# Redesigning a minibinder against a ribonuclease P protein

The target is the ribonuclease P protein component from Ilumatobacteraceae, or possibly one domain of it.

Target sequence: MIWRIRERDAFARLAREGSRIRTSSLWCTYLPDPGAEPPRLAFAIGRAVGPAVTRNRVRRRLRALLSTGVEPPPGWYLIGARPGVTELTFDQLRVELIALLAKIPSNSRTR

Starting binder: ERNLELNVEEFYEVLKEYPEHKEAIREIKKVIKELLKEGKPLKVFLYDFKGNIFVIIEDEKEENILAPFFIDKEGNEYEIES

Modelled complex:
Amino acid sequence: MIWRIRERDAFARLAREGSRIRTSSLWCTYLPDPGAEPPRLAFAIGRAVGPAVTRNRVRRRLRALLSTGVEPPPGWYLIGARPGVTELTFDQLRVELIALLAKIPSNSRTR
Amino acid sequence: ERNLELNVEEFYEVLKEYPEHKEAIREIKKVIKELLKEGKPLKVFLYDFKGNIFVIIEDEKEENILAPFFIDKEGNEYEIES
């Protein structure tokens, strides 16, 4: 389950203090926060990705993946997409999103 | 680094400091004009951290976000949706 970022201060905090990670078609700025459960998300879809219909489709595909099995840890996430994202199938997008989120450090590992 | 809370007139003055973002600024101004036609009192927040720029337009009375924008260091423009 994922929630939406609704507060302007969250964007300011992400901009000032967020950690930045990326893959070829995606980027993410994020802040870990145990109190942000479920995780709070916003999507930054580049204007160069295409017209509004195309950008809305990309956002919906990302949201579906994040809601159904590719869920980040508690925290705040701004997930961005570059134009190359439109060349990906749904399964390729899943793989890239998993690779992106795998770059988030975790202290919850049993070891 | 900037963290500014502005009315529309002040925002337009600050935008003069960002000539490299002329296209994004034009789109933001269009959104502001439409919101003003609706009669909404607007507050604009500008966050510029190392060239990563958020512009967040709020309804000043209801204190809710009406339109968020992001411009990255490379000048790419993003429409933000929660």

Every structure and binding effect here is a model's prediction, presumably a reasonable guess but never a measurement.

## 1. E77→L

E77→L improves predicted binding. In the binder's fifth strand, E77 makes a backbone hydrogen bond and a salt bridge with target R47. Leucine gives up the salt bridge but keeps the backbone bond and still lies against the arginine, whose long side chain offers some nonpolar surface.

Binder E79 now pairs with target R47, and binder I80 reaches target L78. The benefit may come from adding a hydrophobic contact while a neighbor takes over the charge pairing. This variant becomes the incumbent.

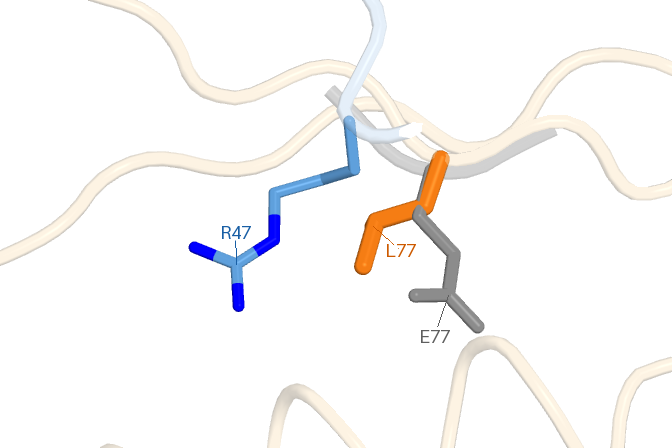
E77→L beside target R47, with the old side chain in gray, the new one in orange and target residues in blue. Here and below, any dashes link polar atoms that lie close in one sampled model; the description keeps to bonds found in a majority of the models.

## 2. Y47→F

With Y47→F, predicted binding is essentially unchanged. Both rings, on the binder's second strand, rest against R8 and A12 in a target helix, so the tyrosine hydroxyl appears dispensable. The incumbent keeps Y47.

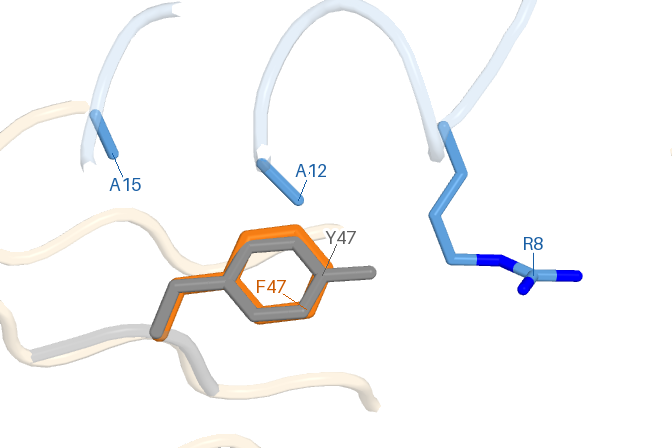
Y47→F with target R8, A12 and A15.

## 3. F54→Y + E79→D

F54→Y + E79→D is a predicted gain. In the binder's third strand, Y54 covers target F11, A15 and L78, just as phenylalanine does. In the fifth strand, the shorter D79 preserves the backbone bond to target I45 and the salt bridges to R47 and R55, and also nestles against R47. Binder Y47 extends its contact to target F11.

A closer fit around the arginine could explain the gain, but neither replacement is tested alone. Both enter the incumbent, joining L77.

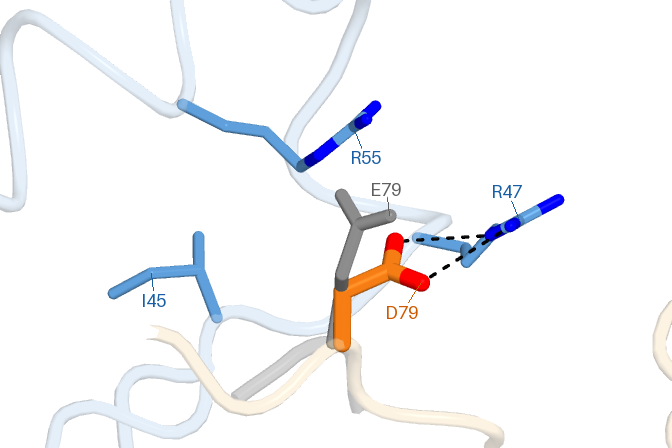
E79→D with target I45, R47 and R55.

## 4. I65→F

I65→F is expected to hurt. Isoleucine in the binder's fourth strand touches target R8 and F11. Phenylalanine retains these partners and spreads to R6 and E7, while binder N52 loses a hydrogen bond to target R20. The larger ring may shift how the binder sits, and touching more residues need not mean fitting better. I65 stays.

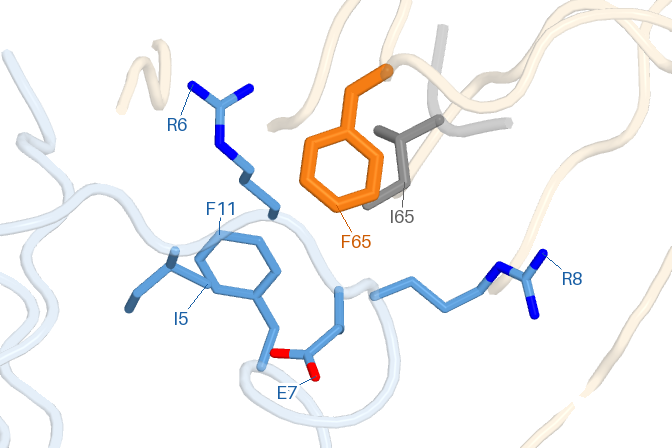
I65→F with target I5, R6, E7, R8 and F11.

## 5. F45→M

The F45→M variant is a much poorer predicted binder. Methionine, on the second strand, still meets target R8, as phenylalanine does. However, binder Y47 and I56 lose touch with that arginine, and binder K43 ends up near it, bringing positive charges together. A flat aromatic face probably holds R8 among its neighbors in a way that a flexible chain cannot. The incumbent retains F45.

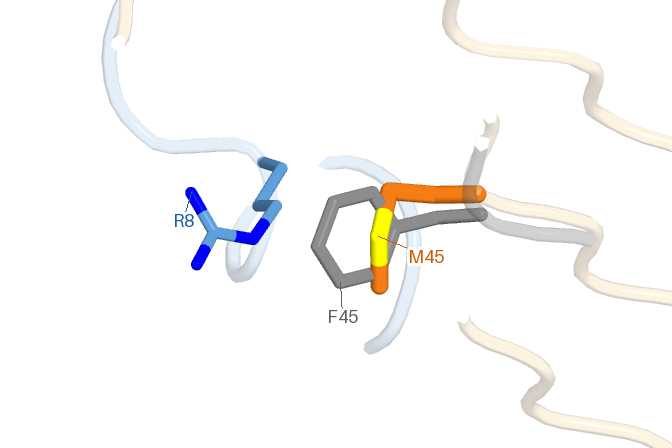
F45→M beside target R8.

## 6. L15→I + Y47→I

Predicted binding is reduced by L15→I + Y47→I. Position 15, in the binder's first helix, has no lasting contact with the target in either form. Y47 spans target R8, F11 and A12, whereas isoleucine reaches only A12. Lost coverage is the likelier cause, though an effect within the binder's helix cannot be excluded. Neither replacement is kept.

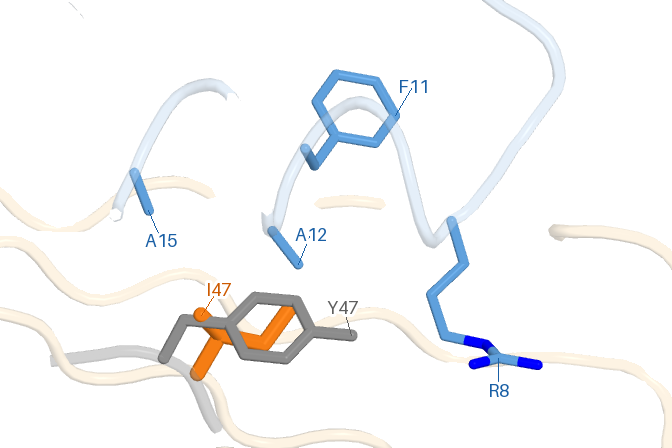
Y47→I with target R8, F11, A12 and A15.

## 7. K43→I + Y47→I

K43→I + Y47→I brings a large predicted loss. Neither lysine nor isoleucine at 43 holds onto the target, and this time I47 loses contact too. Along the same second strand, binder F45 leaves target R8, and F49 leaves A15 and R16.

Instead, binder V44 and E5 meet target R8, and binder L46 meets F11. Neighboring residues in a strand point in opposite directions, so this switch suggests a substantially different seating of the strand. The incumbent stands.

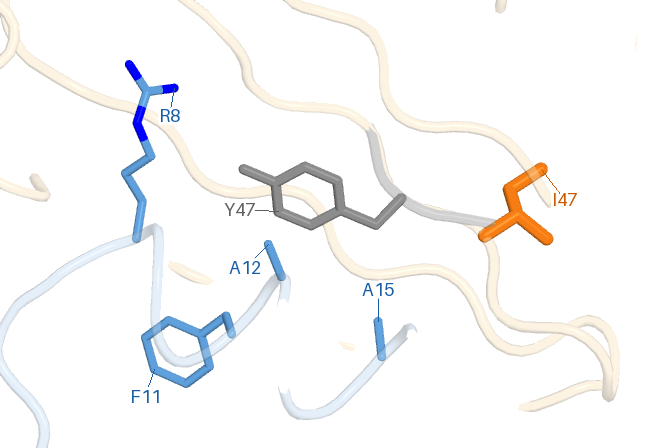
Y47→I, here paired with K43→I, with target R8, F11, A12 and A15.

## 8. R26→E

R26→E makes no clear difference to predicted binding. Extra negative charge might seem attractive against an arginine-rich target, but neither side chain at this position in the binder's second helix engages it. The replacement is not adopted.

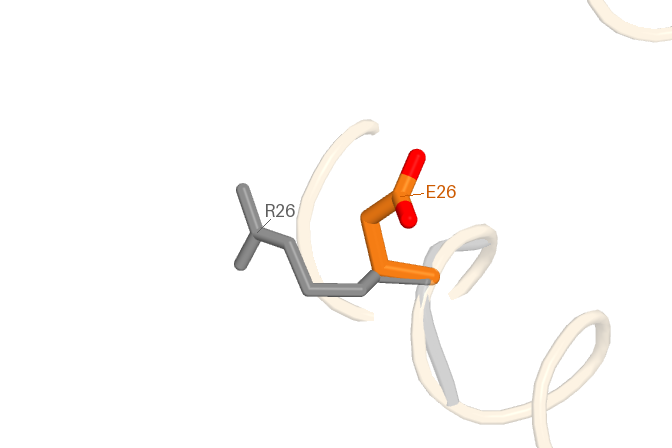
R26→E, with no target residue close enough to draw.

## 9. K29→E

K29→E is about neutral for predicted binding. This is also a charge reversal in the second helix, without a target partner before or after. The hydrogen bond from binder N52 to target R20 disappears, which suggests that this bond contributes little and is unlikely to explain the I65→F result by itself. K29 stays.

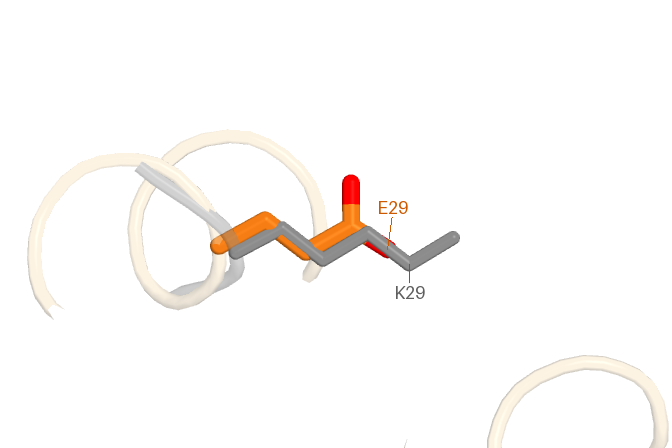
K29→E, with no target residue near enough to show.

## 10. P41→K + Y47→I

P41→K + Y47→I gives a poorer predicted binder. Loop position 41 stays clear of the target, while I47 keeps target A12 and gives up R8 and F11. Removing proline could loosen the binder's loop, but the visible damage is at 47. The incumbent is unchanged.

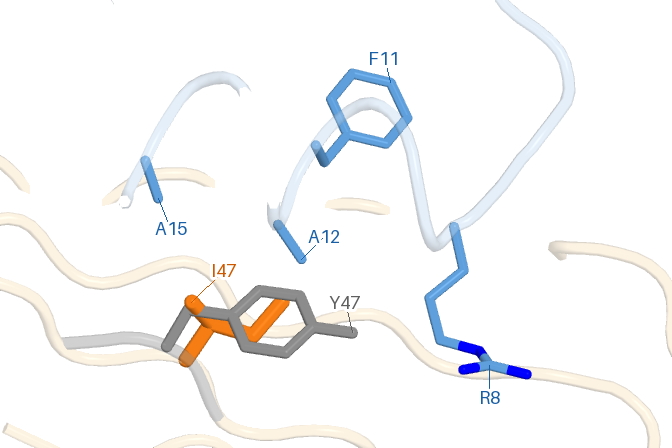
Y47→I, here paired with P41→K, with target R8, F11, A12 and A15.

## 11. R26→E + Y47→I

Together, R26→E + Y47→I are expected to hurt. Position 26 remains off the interface, and I47 reaches only target A12. Binder E58 no longer lies along target R8, although binder I65 picks up E7. Because R26→E alone is neutral in the predictions, this variant points more directly to the missing ring at 47. The pair is set aside.

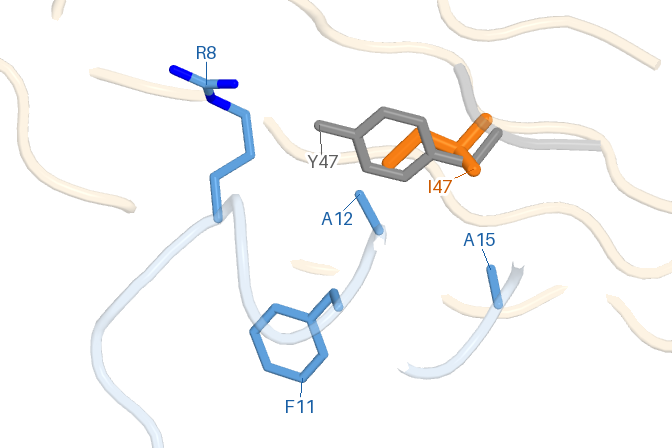
Y47→I, here paired with R26→E, with target R8, F11, A12 and A15.

## 12. V31→A + Y47→I

For V31→A + Y47→I, predicted binding is reduced. Valine in the binder's second helix just grazes target R47, and alanine falls short of it. Binder I47 again lets go of target R8 and F11. Elsewhere, binder I65 gains target E7 and N52 loses its bond to R20. The ring's absence probably matters most, though the smaller alanine may contribute. Neither replacement goes forward.

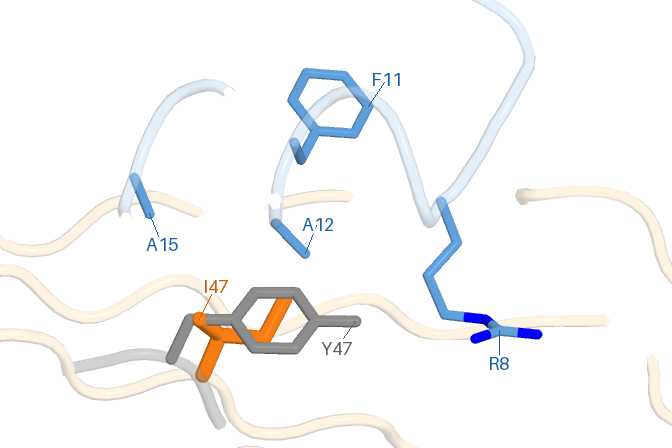
Y47→I, here paired with V31→A, with target R8, F11, A12 and A15.

## 13. P19→E + Y47→I

A predicted loss follows P19→E + Y47→I. Binder loop position 19 has no target partner with either residue. I47 retains only target A12, and binder I65 also parts from F11. This suggests that the ring at 47 helps keep a shared hydrophobic patch together. The incumbent remains.

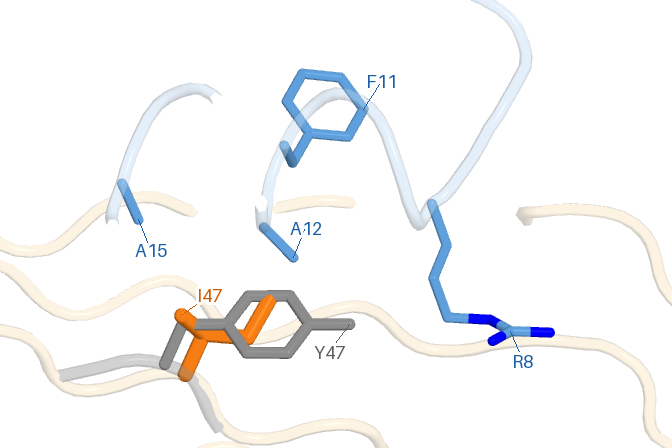
Y47→I, here paired with P19→E, with target R8, F11, A12 and A15.

## 14. E20→D + Y47→I

The variant carrying E20→D + Y47→I is a poorer predicted binder. Shortening the acidic loop residue at 20 neither makes nor breaks a target contact there. Once more, binder I47 is left with target A12 alone, and I65 loses F11. Y47→I is not tested by itself, but the recurring pattern across different companions implicates it. The incumbent keeps E20 and Y47.

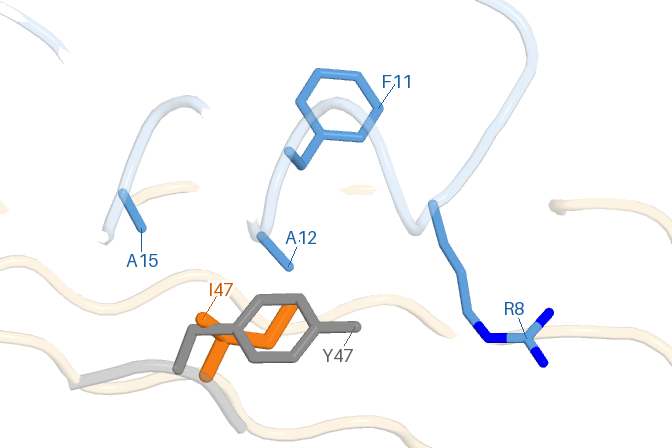
Y47→I, here paired with E20→D, with target R8, F11, A12 and A15.

## 15. N52→W + D79→V

N52→W + D79→V is expected to hurt. In the binder's third strand, tryptophan leans against target R20 in place of asparagine's hydrogen bond. V79 maintains the backbone bond to target I45 but loses the side-chain contact with R47 and the salt bridges to R47 and R55.

Since the R20 bond appears expendable, removing the acid is the more plausible cause, although the bulky tryptophan could also interfere. Both replacements are dropped.

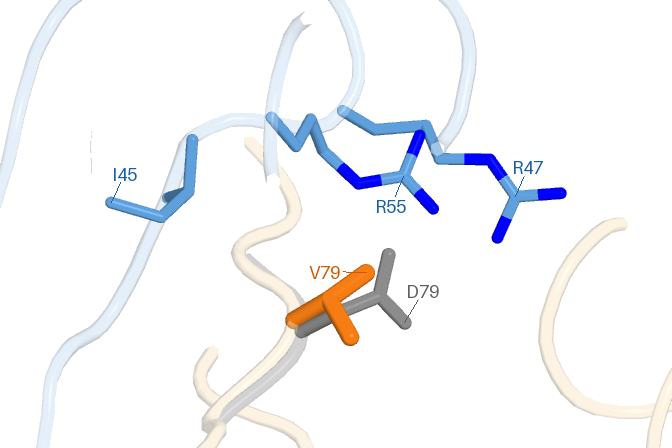
D79→V with target I45, R47 and R55.

## 16. E27→D + E58→Q

With E27→D + E58→Q, predicted binding is reduced. E27 reaches from the binder's second helix to form a salt bridge with target R47, which the shorter aspartate merely brushes. E58, in the third strand, lies along target R8 and pairs with its charge, whereas neutral glutamine makes only glancing contact. One replacement sacrifices reach and the other charge, and either could account for the result. Both glutamates stay.

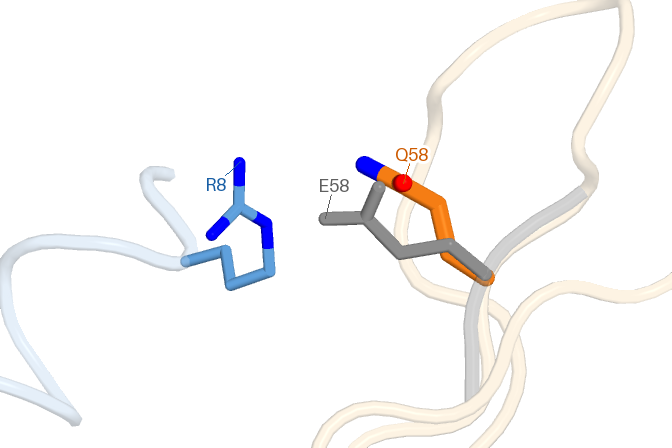
E58→Q beside target R8.

## 17. F45→L

F45→L produces a large predicted loss. Leucine still touches target R8, but binder Y47 and I56 separate from it and binder K43 comes close to its positive charge. Binder N52 also loses its bond to target R20. The resemblance to methionine suggests that hydrophobicity alone is insufficient here and that the aromatic face matters. F45 is retained.

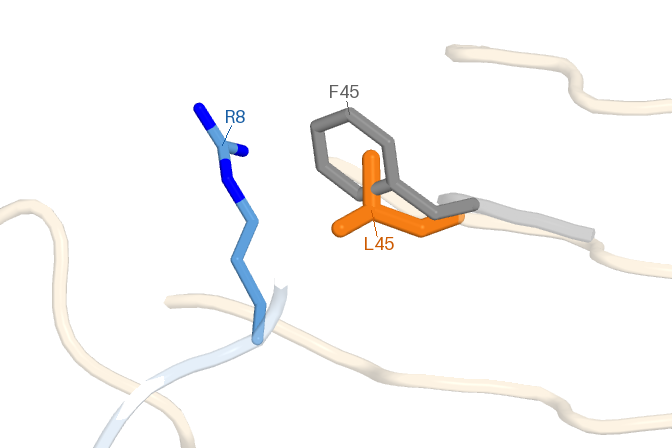
F45→L beside target R8.

## The resulting design

The best design overall is variant 3, carrying F54→Y + E77→L + E79→D. It is a much better predicted binder than the starting design, and its interface is modelled with confidence.

Final binder: ERNLELNVEEFYEVLKEYPEHKEAIREIKKVIKELLKEGKPLKVFLYDFKGNIYVIIEDEKEENILAPFFIDKEGNLYDIES

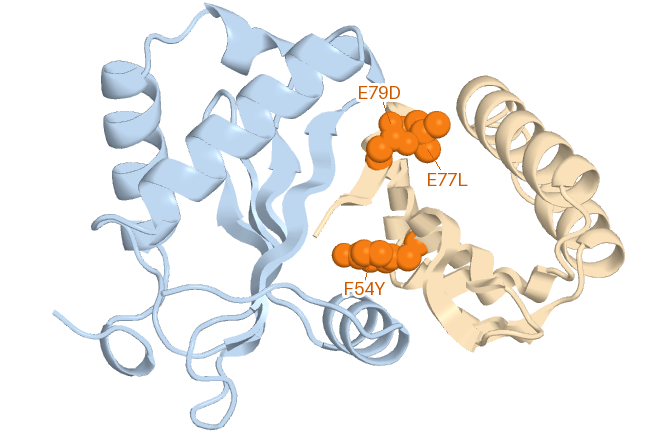
The final complex, with the target in pale blue, the binder in pale orange and the side chains that differ from the start as orange spheres.

## What this target wants from a binder

The predictions favor a closely fitted aromatic and hydrophobic surface over the target helix bearing R8, F11, A12 and A15. That means phenylalanine at binder position 45, tyrosine or phenylalanine at 47, and isoleucine over phenylalanine at 65. Binder F49, Y54 and I56 complete this patch, with E58 pairing with target R8.

They also favor a fifth strand whose backbone bonds to target F43, I45 and R47, with leucine at binder position 77 and an acid at 79 that reaches target R47 and R55. Binder E27 and E81 add salt bridges to target R47 and R59. Binder F70 and Y78 against target W27, and I80 against F11 and L78, contribute further contacts, though their importance is untested.

The predictions argue against aliphatic substitutes for the rings at 45 and 47, and more tentatively against neutralizing the acids at 58 and 79 or shortening the one at 27. Negative charge appears useful where it can reach a particular target arginine, with no predicted benefit from adding it at 26 or 29.